# A nanobody against a DUF1801 protein, substitution by substitution

The starting design is a 121-residue nanobody set against a DUF1801 domain-containing protein from Bacteroidota. Every structure here, and every gain, loss or lack of change in binding, is computed rather than measured.

Target sequence: MVSIKSKEIEDYVNGLTDLQKELVLAIRDAVLSADERIQESIKWSSIAFFNKKNICGFRVAKAHVTLLFMEGASLSDTYNILQGNGAKARIYKLTNVSEINSKALAELVNESLDKGM

Starting nanobody: QVQLVESGGGSVQAGGSLRLSCAASGVTSSINALGWFRQAPGKQREFVAAINIGTGYAYYADSVKGRFTITRDNAKNTMYLQMDSLKPEDTAVYYCNADVEEGGVNWEQYWGQGTQVTVSS

Structure prediction before any mutation:
């Protein structure tokens, strides 16, 4: 479990329901563990993950958590975990922690970094 | 289309208070979060405060915690930012933001036009 270094991130997480918190923390751990260059902050009223540019960020609802990839259409997504049909953005939608594919997330994060994000 | 309109900005002396409002209209989908951000000249837009709509939980940037309070009127799709003990470093254009889920797989962010807050020493 990657520690929370920022009080604003900690405060955000403490305001989540048990389901939301479980999903957010598990996904956050997978994203941050993919590469040490990844940083986090509150950017859209939720946690965003970035290096030079925003890579992905949470959209949190009552019964599910969505991880939005801003340039998801440009990523290979070899595990086919992303959804959406917009020009650039794609989403990874989850309702429980057993759905989390950490290898797929690491691939998406690493490819984003390789593309200069 | 969601439209966000900020109001309540102005000029105050350090130590003073202001109350910002953000009225949302055109909402036909689920709002997941409402928030306030600010941008000072020459700086990047930064987070100030937000409310998780699902839980009603309010959260704040460290720099404003204890001085600013965000509240929401669910019936009117309006949120407020009470800003107390204002400091010159709070001077910025304040933007409200709505994170909206459309159609289950599409997400849109909406931003207001901004309202100026100026705090003189």
């Amino acid at each position: 479990m990657v520690s929370i270094k920022s009080k604003e991130i900690e405060d955000y997480v403490n305001g989540l329901t048990d389901l939301q918190k479980e999903l957010v923390l598990a996904i956050r751990d997978a994203v941050l563990s993919a590469d040490e260059r990844i940083q986090e902050s509150i950017k859209w009223s939720s946690i965003a993950f970035f290096n030079k540019k925003n890579i992905c960020g949470f959209r949190v609802a009552k019964a599910h958590v969505t991880l939005l990839f801003m340039e998801g259409a440009s990523l290979s997504d070899t595990y086919n975990i992303l959804q959406g049909n917009g020009a650039k953005a794609r989403i990874y939608k989850l309702t429980n922690v057993s759905e989390i594919n950490s290898k797929a997330l690491a691939e998406l994060v690493n490819e984003s970094l390789d593309k200069g994000m | 289309q969601v439209q966000l309109v900020e109001s309540g900005g102005g000029s105050v002396q350090a130590g003073g208070s202001l109350r910002l409002s953000c009225a949302a209209s055109g909402v036909t989908s689920s709002i997941n979060a409402l928030g306030w951000f600010r941008q000072a000249p020459g700086k990047q837009r930064e987070f100030v405060a937000a409310i998780n709509i699902g839980t009603g939980y309010a959260y704040y940037a460290d720099s404003v915690k204890g001085r600013f309070t965000i509240t929401r009127d669910n019936a009117k799709n309006t949120m407020y930012l009470q800003m107390d003990s204002l400091k010159p470093e709070d001077t910025a254009v304040y933007y409200c933001n709505a994170d909206v889920e459309e159609g289950g797989v599409n997400w849109e962010q909406y931003w207001g036009q901004g309202t100026q807050v100026t705090v003189s020493s």

Numbering runs sequentially along each chain, without an antibody scheme. The binder's framework residues F37 and F47 lie against target I42, K43 and W44. In CDR2, A50 touches target S45, Y57 rests on target G15, and Y59 sits among target D11, Y12, I42 and S45, hydrogen-bonding to the backbone of the last. In CDR3, D99 forms a salt bridge with target R59, V105 touches target I91, W107 covers target R59 and T66, and Q109 hydrogen-bonds to target W44.

## 1. Y57T

With Y57T, predicted binding holds steady versus the starting design. The tyrosine rests on target G15, whereas the shorter threonine finds no lasting partner, and the backbone of binder G104 picks up a hydrogen bond to target K93. The ring seems dispensable here. The starting design remains the running best.

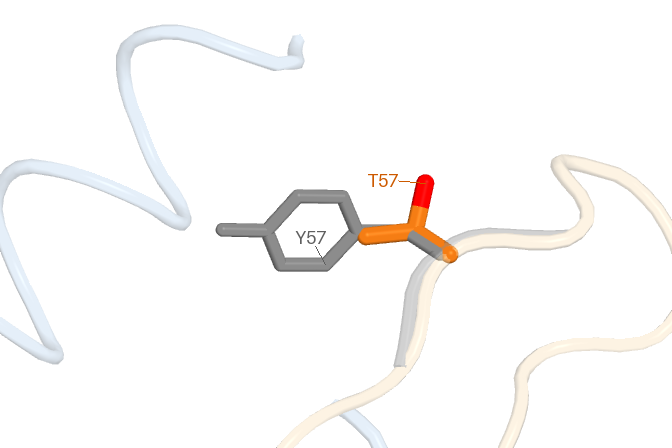
Y57T, with the old binder laid onto the new pose, the old side chain gray and the new one orange; target residues, otherwise blue, are too distant to be drawn. Each close-up shows one of several predicted models, with close polar atoms joined by dashes; some don't hold up in repeat predictions, and the text doesn't count them.

## 2. Y57R

With Y57R, the binder is predicted to hold the target more tightly. The contact with target G15 gives way to a hydrogen bond to the backbone of target D11, and binder A50 now touches target W44. Arginine's long reach and donor groups plausibly suit the helix in this pose. This candidate becomes the running best.

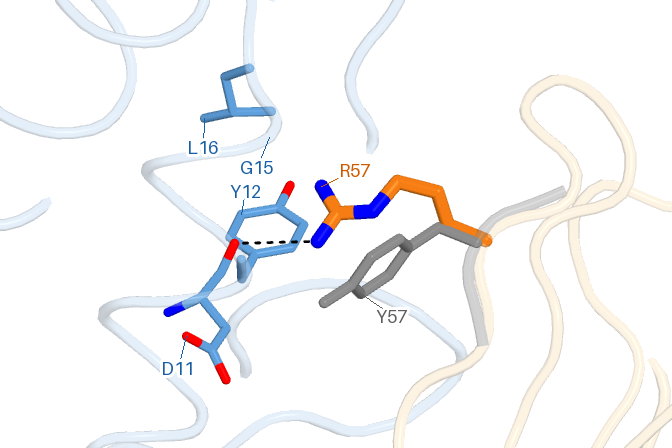
Y57R beside target D11, Y12, G15 and L16, with the old binder laid onto the new pose.

## 3. R57L

Compared with the running best, the binder carrying R57L shows a loss of predicted affinity. Leucine settles on target G15, but its side chain cannot hydrogen-bond to target D11. Binder F47 and V105 also lose target I42 and I91, respectively, so the cost may be spread across the interface. R57 stays.

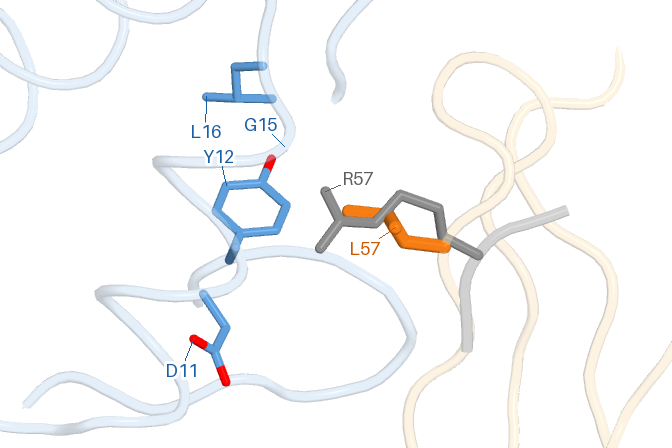
R57L with target D11, Y12, G15 and L16.

## 4. N52D, G54A and Y59H

For N52D, G54A and Y59H together, the computed verdict is better binding. Binder residue 52 stays against target S45, now hydrogen-bonding through its own backbone. H59 keeps target I42 and S45 but loses Y12, and residue 54 has no stable contact before or after. Binder A33 replaces A50 against target W44, while R57 loses its bond to target D11.

These contacts do not readily explain the gain. All three substitutions pass into the new running best.

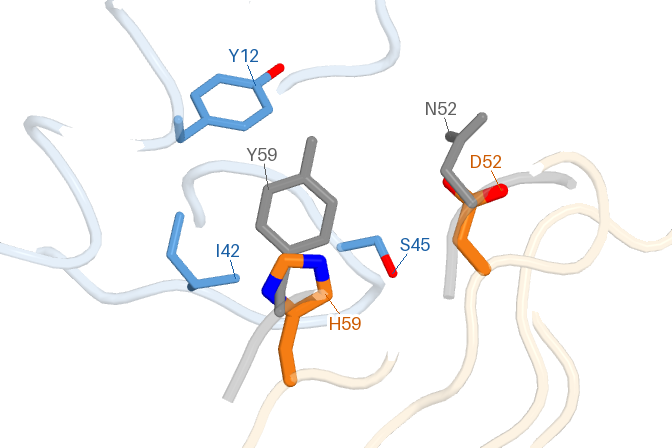
Y59H and N52D with target Y12, I42 and S45.

## 5. D52N, R57L and H59Y

What D52N, R57L and H59Y produce is far tighter predicted binding. The pose shifts, and the restored N52 hydrogen-bonds to the backbone of target S45 and to target S46. L57 lies against target D11, where the arginine only grazed target S45, and Y59 adds target W44 to the histidine's contacts. Binder N32 now bonds to target S46 and touches target R59, while binder D62 moves away from the like-charged target E8.

This becomes the running best. Since two substitutions are reversions, it differs from candidate 3 only by G54A. That isolates the alanine as decisive in this background, perhaps because its methyl group, now against target V60, and its stiffer backbone favor the new seating.

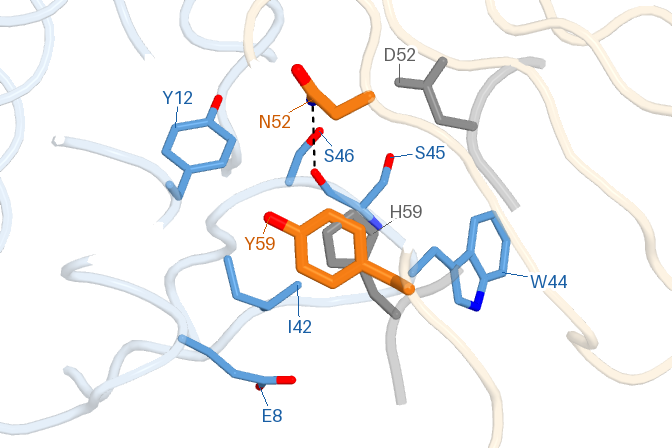
H59Y and D52N with target E8, Y12, I42, W44, S45 and S46.

## 6. Y59K

The Y59K form is predicted to perform worse than the running best. Lysine gains a salt bridge with target E8 and still touches target W44, but gives up target I42 and S45. The charge pair apparently cannot replace the broad packing of the ring, so Y59 stays.

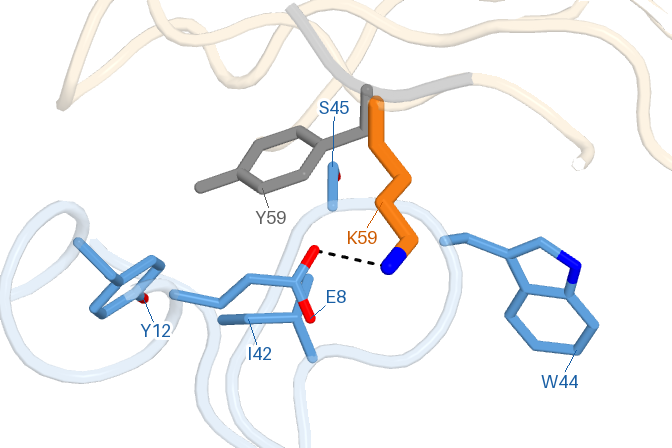
Y59K with target E8, Y12, I42, W44 and S45.

## 7. N32L, Y59L and V105T

With N32L, Y59L and V105T, modelled binding deteriorates sharply. L32 touches target R59 and A61 but cannot keep the hydrogen bond to target S46, and binder N52 loses its bonds to target S45 and S46. L59 retains the tyrosine's neighbors, while T105 stays on target Q83 and bonds backbone to backbone with target G84. The lost polar network is a likely cause, though the substitutions cannot be separated. None is kept.

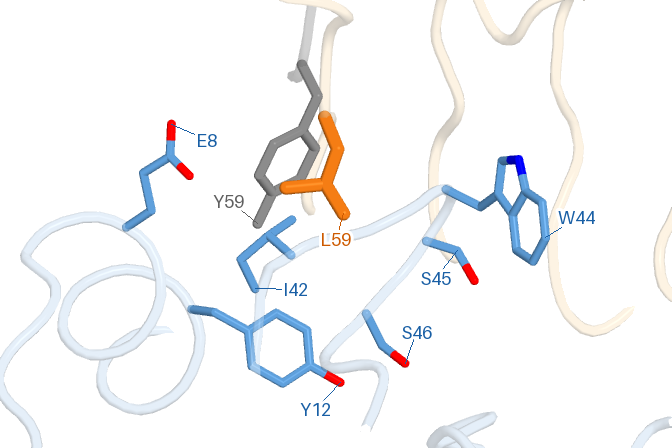
Y59L with target E8, Y12, I42, W44, S45 and S46.

## 8. S30R, T55S and V105F

Given S30R, T55S and V105F, the binder is expected to bind much less tightly. Residue 30 goes from a marginal contact to none that lasts. Serine at 55 lacks threonine's methyl group and loses target Y12, G15 and L16, while F105 trades target G84 for I91. The pose shifts, and binder N32 leaves target S46 and R59. Lost packing at 55 or added bulk at 105 could contribute. The running best stands.

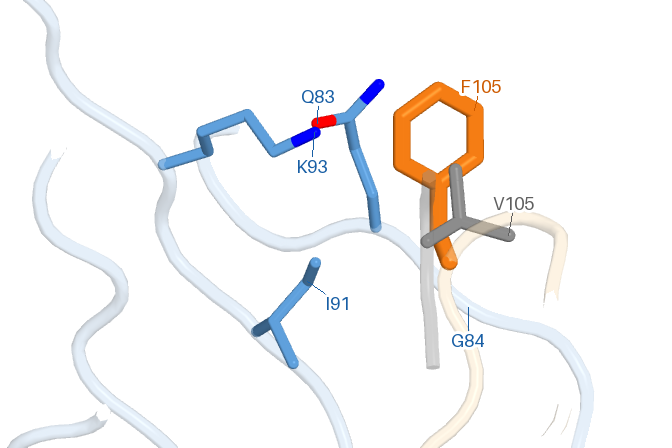
V105F with target Q83, G84, I91 and K93.

## 9. A54G, D99E and E102V

Relative to the running best, the binder carrying A54G, D99E and E102V shows a large loss of computed affinity. G54 leaves target V60 and merely brushes target G15. E99 preserves the salt bridge with target R59, and residue 102 has no lasting contact in either form, but binder W107 loses target T66 and L68. Removing the alanine is suspect given candidate 5, although the longer acid may also disturb CDR3. All three are discarded.

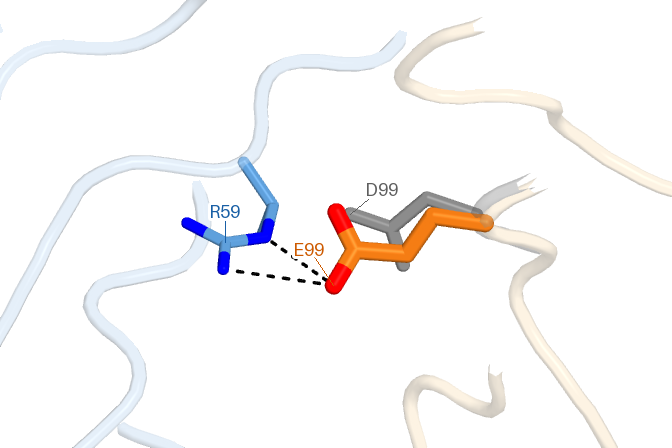
D99E with target R59.

## 10. L57F

For L57F, the prediction is far worse binding. Leucine lies against target D11, but phenylalanine finds no settled contact. The pose shifts, and binder N32 and N52 lose their hydrogen bonds to the target's S45–S46 segment. The starting pose accommodates a ring at 57, but this seating apparently does not. L57 stays.

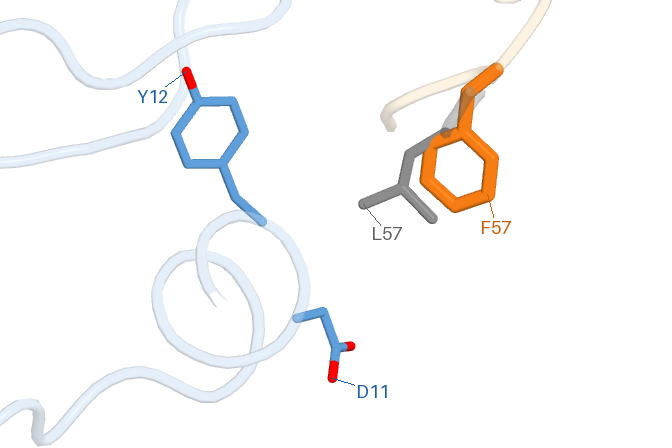
L57F with target D11 and Y12.

## 11. A54F, L57E and G104F

A54F, L57E and G104F yield far weaker predicted binding, and the complex is too uncertain for new contacts to be read. In the running best, A54 meets target V60, L57 meets target D11, and the G104 backbone bonds to target K93. Rings at the two small positions could crowd the interface, and glutamate could repel target D11, but both ideas are conjecture. Nothing carries forward.

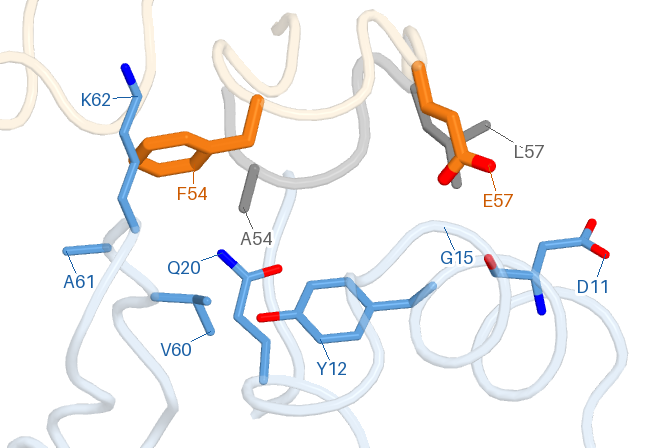
A54F and L57E laid onto the earlier design's pose, with target D11, Y12, G15, Q20, V60, A61 and K62.

## 12. E101P

Against the target, the E101P form is modelled as binding less well than the running best. The glutamate hydrogen-bonds to target H64 and pairs with target K93; proline does neither. Binder G104 also loses its bond to target K93, and V105 leaves target Q83, suggesting that proline alters the loop as well as removing a useful charge. E101 stays.

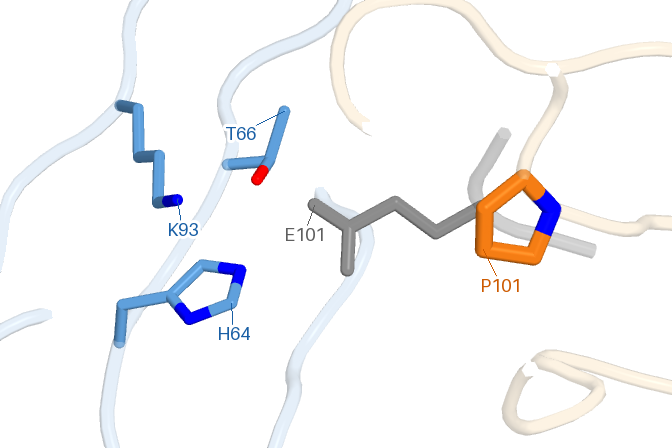
E101P with target H64, T66 and K93.

## 13. N32D, G104D and W107D

With N32D, G104D and W107D, predicted binding falls steeply. D32 swaps the bond to target S46 for one to the target V60 backbone, and D104 exchanges target K93 for a salt bridge with target R59. D107 abandons the tryptophan's patch on target R59, T66 and L68 for target G86 and A87, while binder N106 loses target N85. The new polar contacts probably cannot repay the lost aromatic surface and hydrogen bonds. The running best is unchanged.

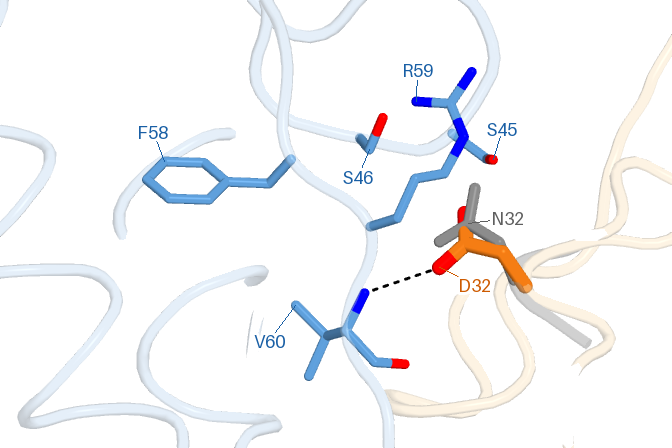
N32D with target S45, S46, F58, R59 and V60.

## 14. N32Y, V105N and N106Q

Carrying N32Y, V105N and N106Q, the binder is expected to grip the target far more weakly. Y32 keeps target S46 and R59 and adds a bond to the target V60 backbone. N105 bonds to target Q83 and K93, where valine lay on target Q83 and G84. However, Q106 loses the bonds to target N85, the pose shifts, and binder N52 trades its established bonds for a different one to target S45. The new bonds seem a poor exchange, and none of the substitutions is kept.

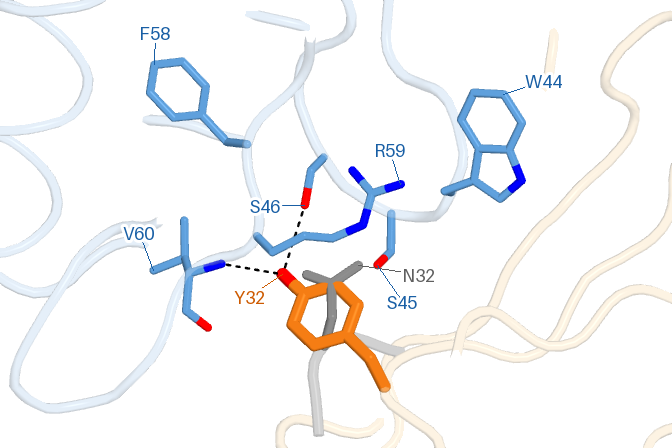
N32Y with target W44, S45, S46, F58, R59 and V60.

## 15. S30N

Next to the running best, the binder carrying S30N shows essentially no change in predicted affinity. Serine skims target A61 and H64, and asparagine rests more fully on A61. Binder W107 loses target T66, so that contact seems not to be essential. S30 stays.

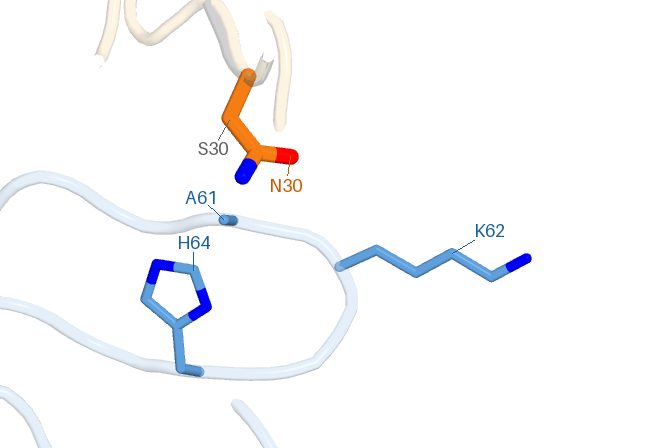
S30N with target A61, K62 and H64.

## 16. S30I, N52R and T55L

For S30I, N52R and T55L, the computed result is much worse, with no reliable placement of the binder. Beforehand, S30 is peripheral, N52 bonds to target S45 and S46, and T55 nestles against target Y12, G15 and L16. Arginine may be too long for the asparagine's site, but no individual substitution can be blamed. All are dropped.

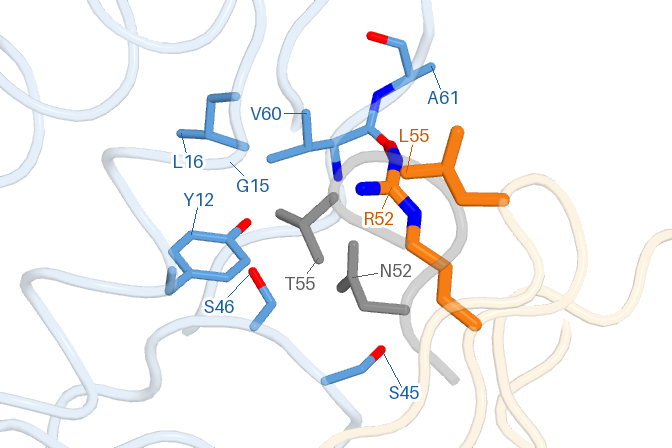
N52R and T55L with target Y12, G15, L16, S45, S46, V60 and A61.

## 17. N52T, E101Q and G104E

What N52T, E101Q and G104E bring is much weaker modelled binding. T52 bonds to target S45 but no longer to S46, neutral Q101 loses target H64 and K93, and E104 only grazes target I91 and K93 without the former backbone bond. In the shifted pose, binder K65 pairs with target E8, but binder D62 also approaches that acid. Weakening CDR2 and CDR3 together plausibly unseats the binder. The running best holds.

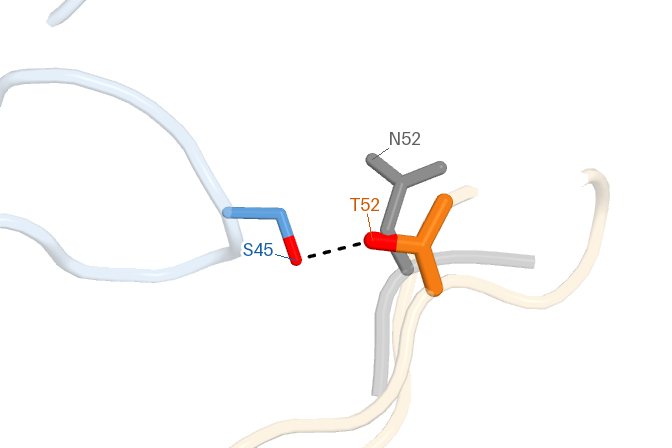
N52T with target S45, the old binder laid onto the new pose.

## 18. A54E

The A54E form is predicted to perform far worse than the running best. Locally it looks attractive: glutamate keeps target V60, adds target A61, hydrogen-bonds to target Q20 and pairs with target K62. Yet binder N52 loses target S46, T55 loses target L16, and Y59 loses target W44. Accommodating the larger side chain seems to cost contacts across CDR2. A54 stays.

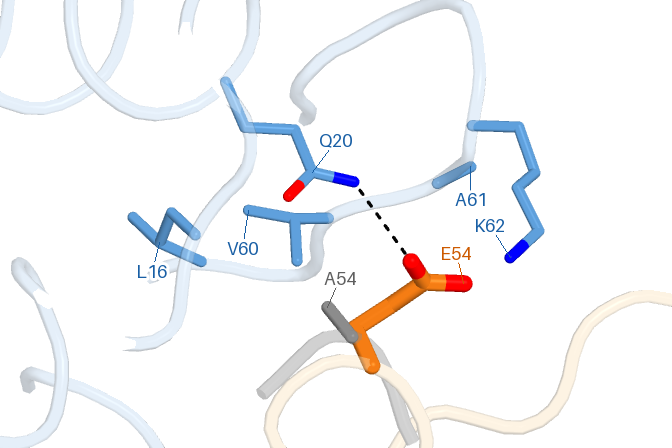
A54E with target L16, Q20, V60, A61 and K62.

## 19. V105M

With V105M, predicted binding stays about level with the running best. Valine's packing against target Q83 and G84 becomes glancing contact with target Q83, G84, N85 and I91, and binder W107 again loses target T66. The site appears to tolerate a flexible hydrophobic residue without rewarding it, so V105 stays.

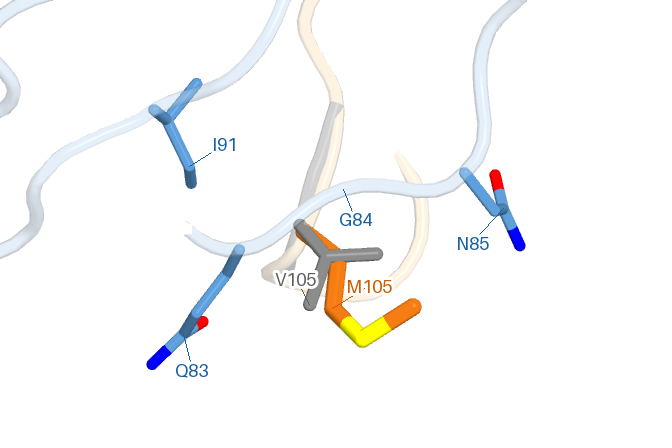
V105M with target Q83, G84, N85 and I91.

## What this target wants

The overall best is candidate 5, which has a confidently modelled interface and is predicted to bind far better than the start. Its only net substitutions are G54A and Y57L.

Final nanobody: QVQLVESGGGSVQAGGSLRLSCAASGVTSSINALGWFRQAPGKQREFVAAINIATGLAYYADSVKGRFTITRDNAKNTMYLQMDSLKPEDTAVYYCNADVEEGGVNWEQYWGQGTQVTVSS

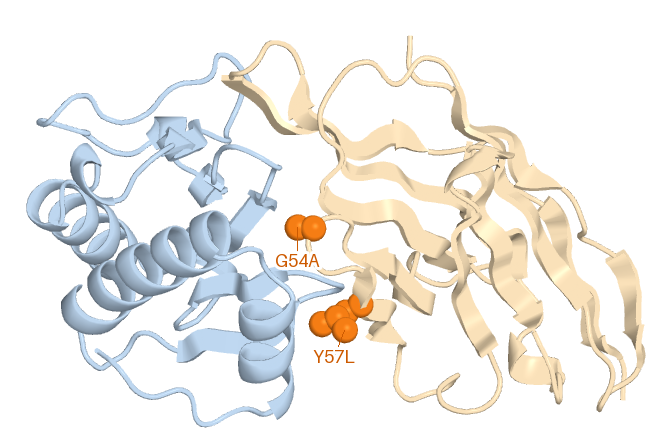
The whole final complex, with the target pale blue, the binder pale orange and the side chains that differ from the start as orange spheres.

The predictions favor a closely fitted CDR2. The clearest evidence is for alanine at binder position 54, against target V60, where both glycine and glutamate fare worse. Alongside that alanine, leucine suits position 57 against target D11. Tyrosine at 59 covers target I42, W44 and S45, with framework F37 and F47 also on target W44. Asparagines at binder 32 and 52 bond to the target's S45–S46 segment, and threonine at 55 meets target Y12, G15 and L16, although these three preferences rest on combined substitutions.

In CDR3, the favored design offers acids at 99 and 101 to target R59 and K93, glycine at 104, asparagine at 106 for target N85, and tryptophan at 107 over target R59 and L68. Of these, only position 101 is tested alone. Binder positions 30 and 105 tolerate asparagine and methionine, respectively.

The predictions argue against a long side chain at binder 54, phenylalanine at 57, lysine at 59 and proline at 101. They also discourage gaining a salt bridge or hydrogen bond at the expense of the existing fit around target W44, S45 and S46.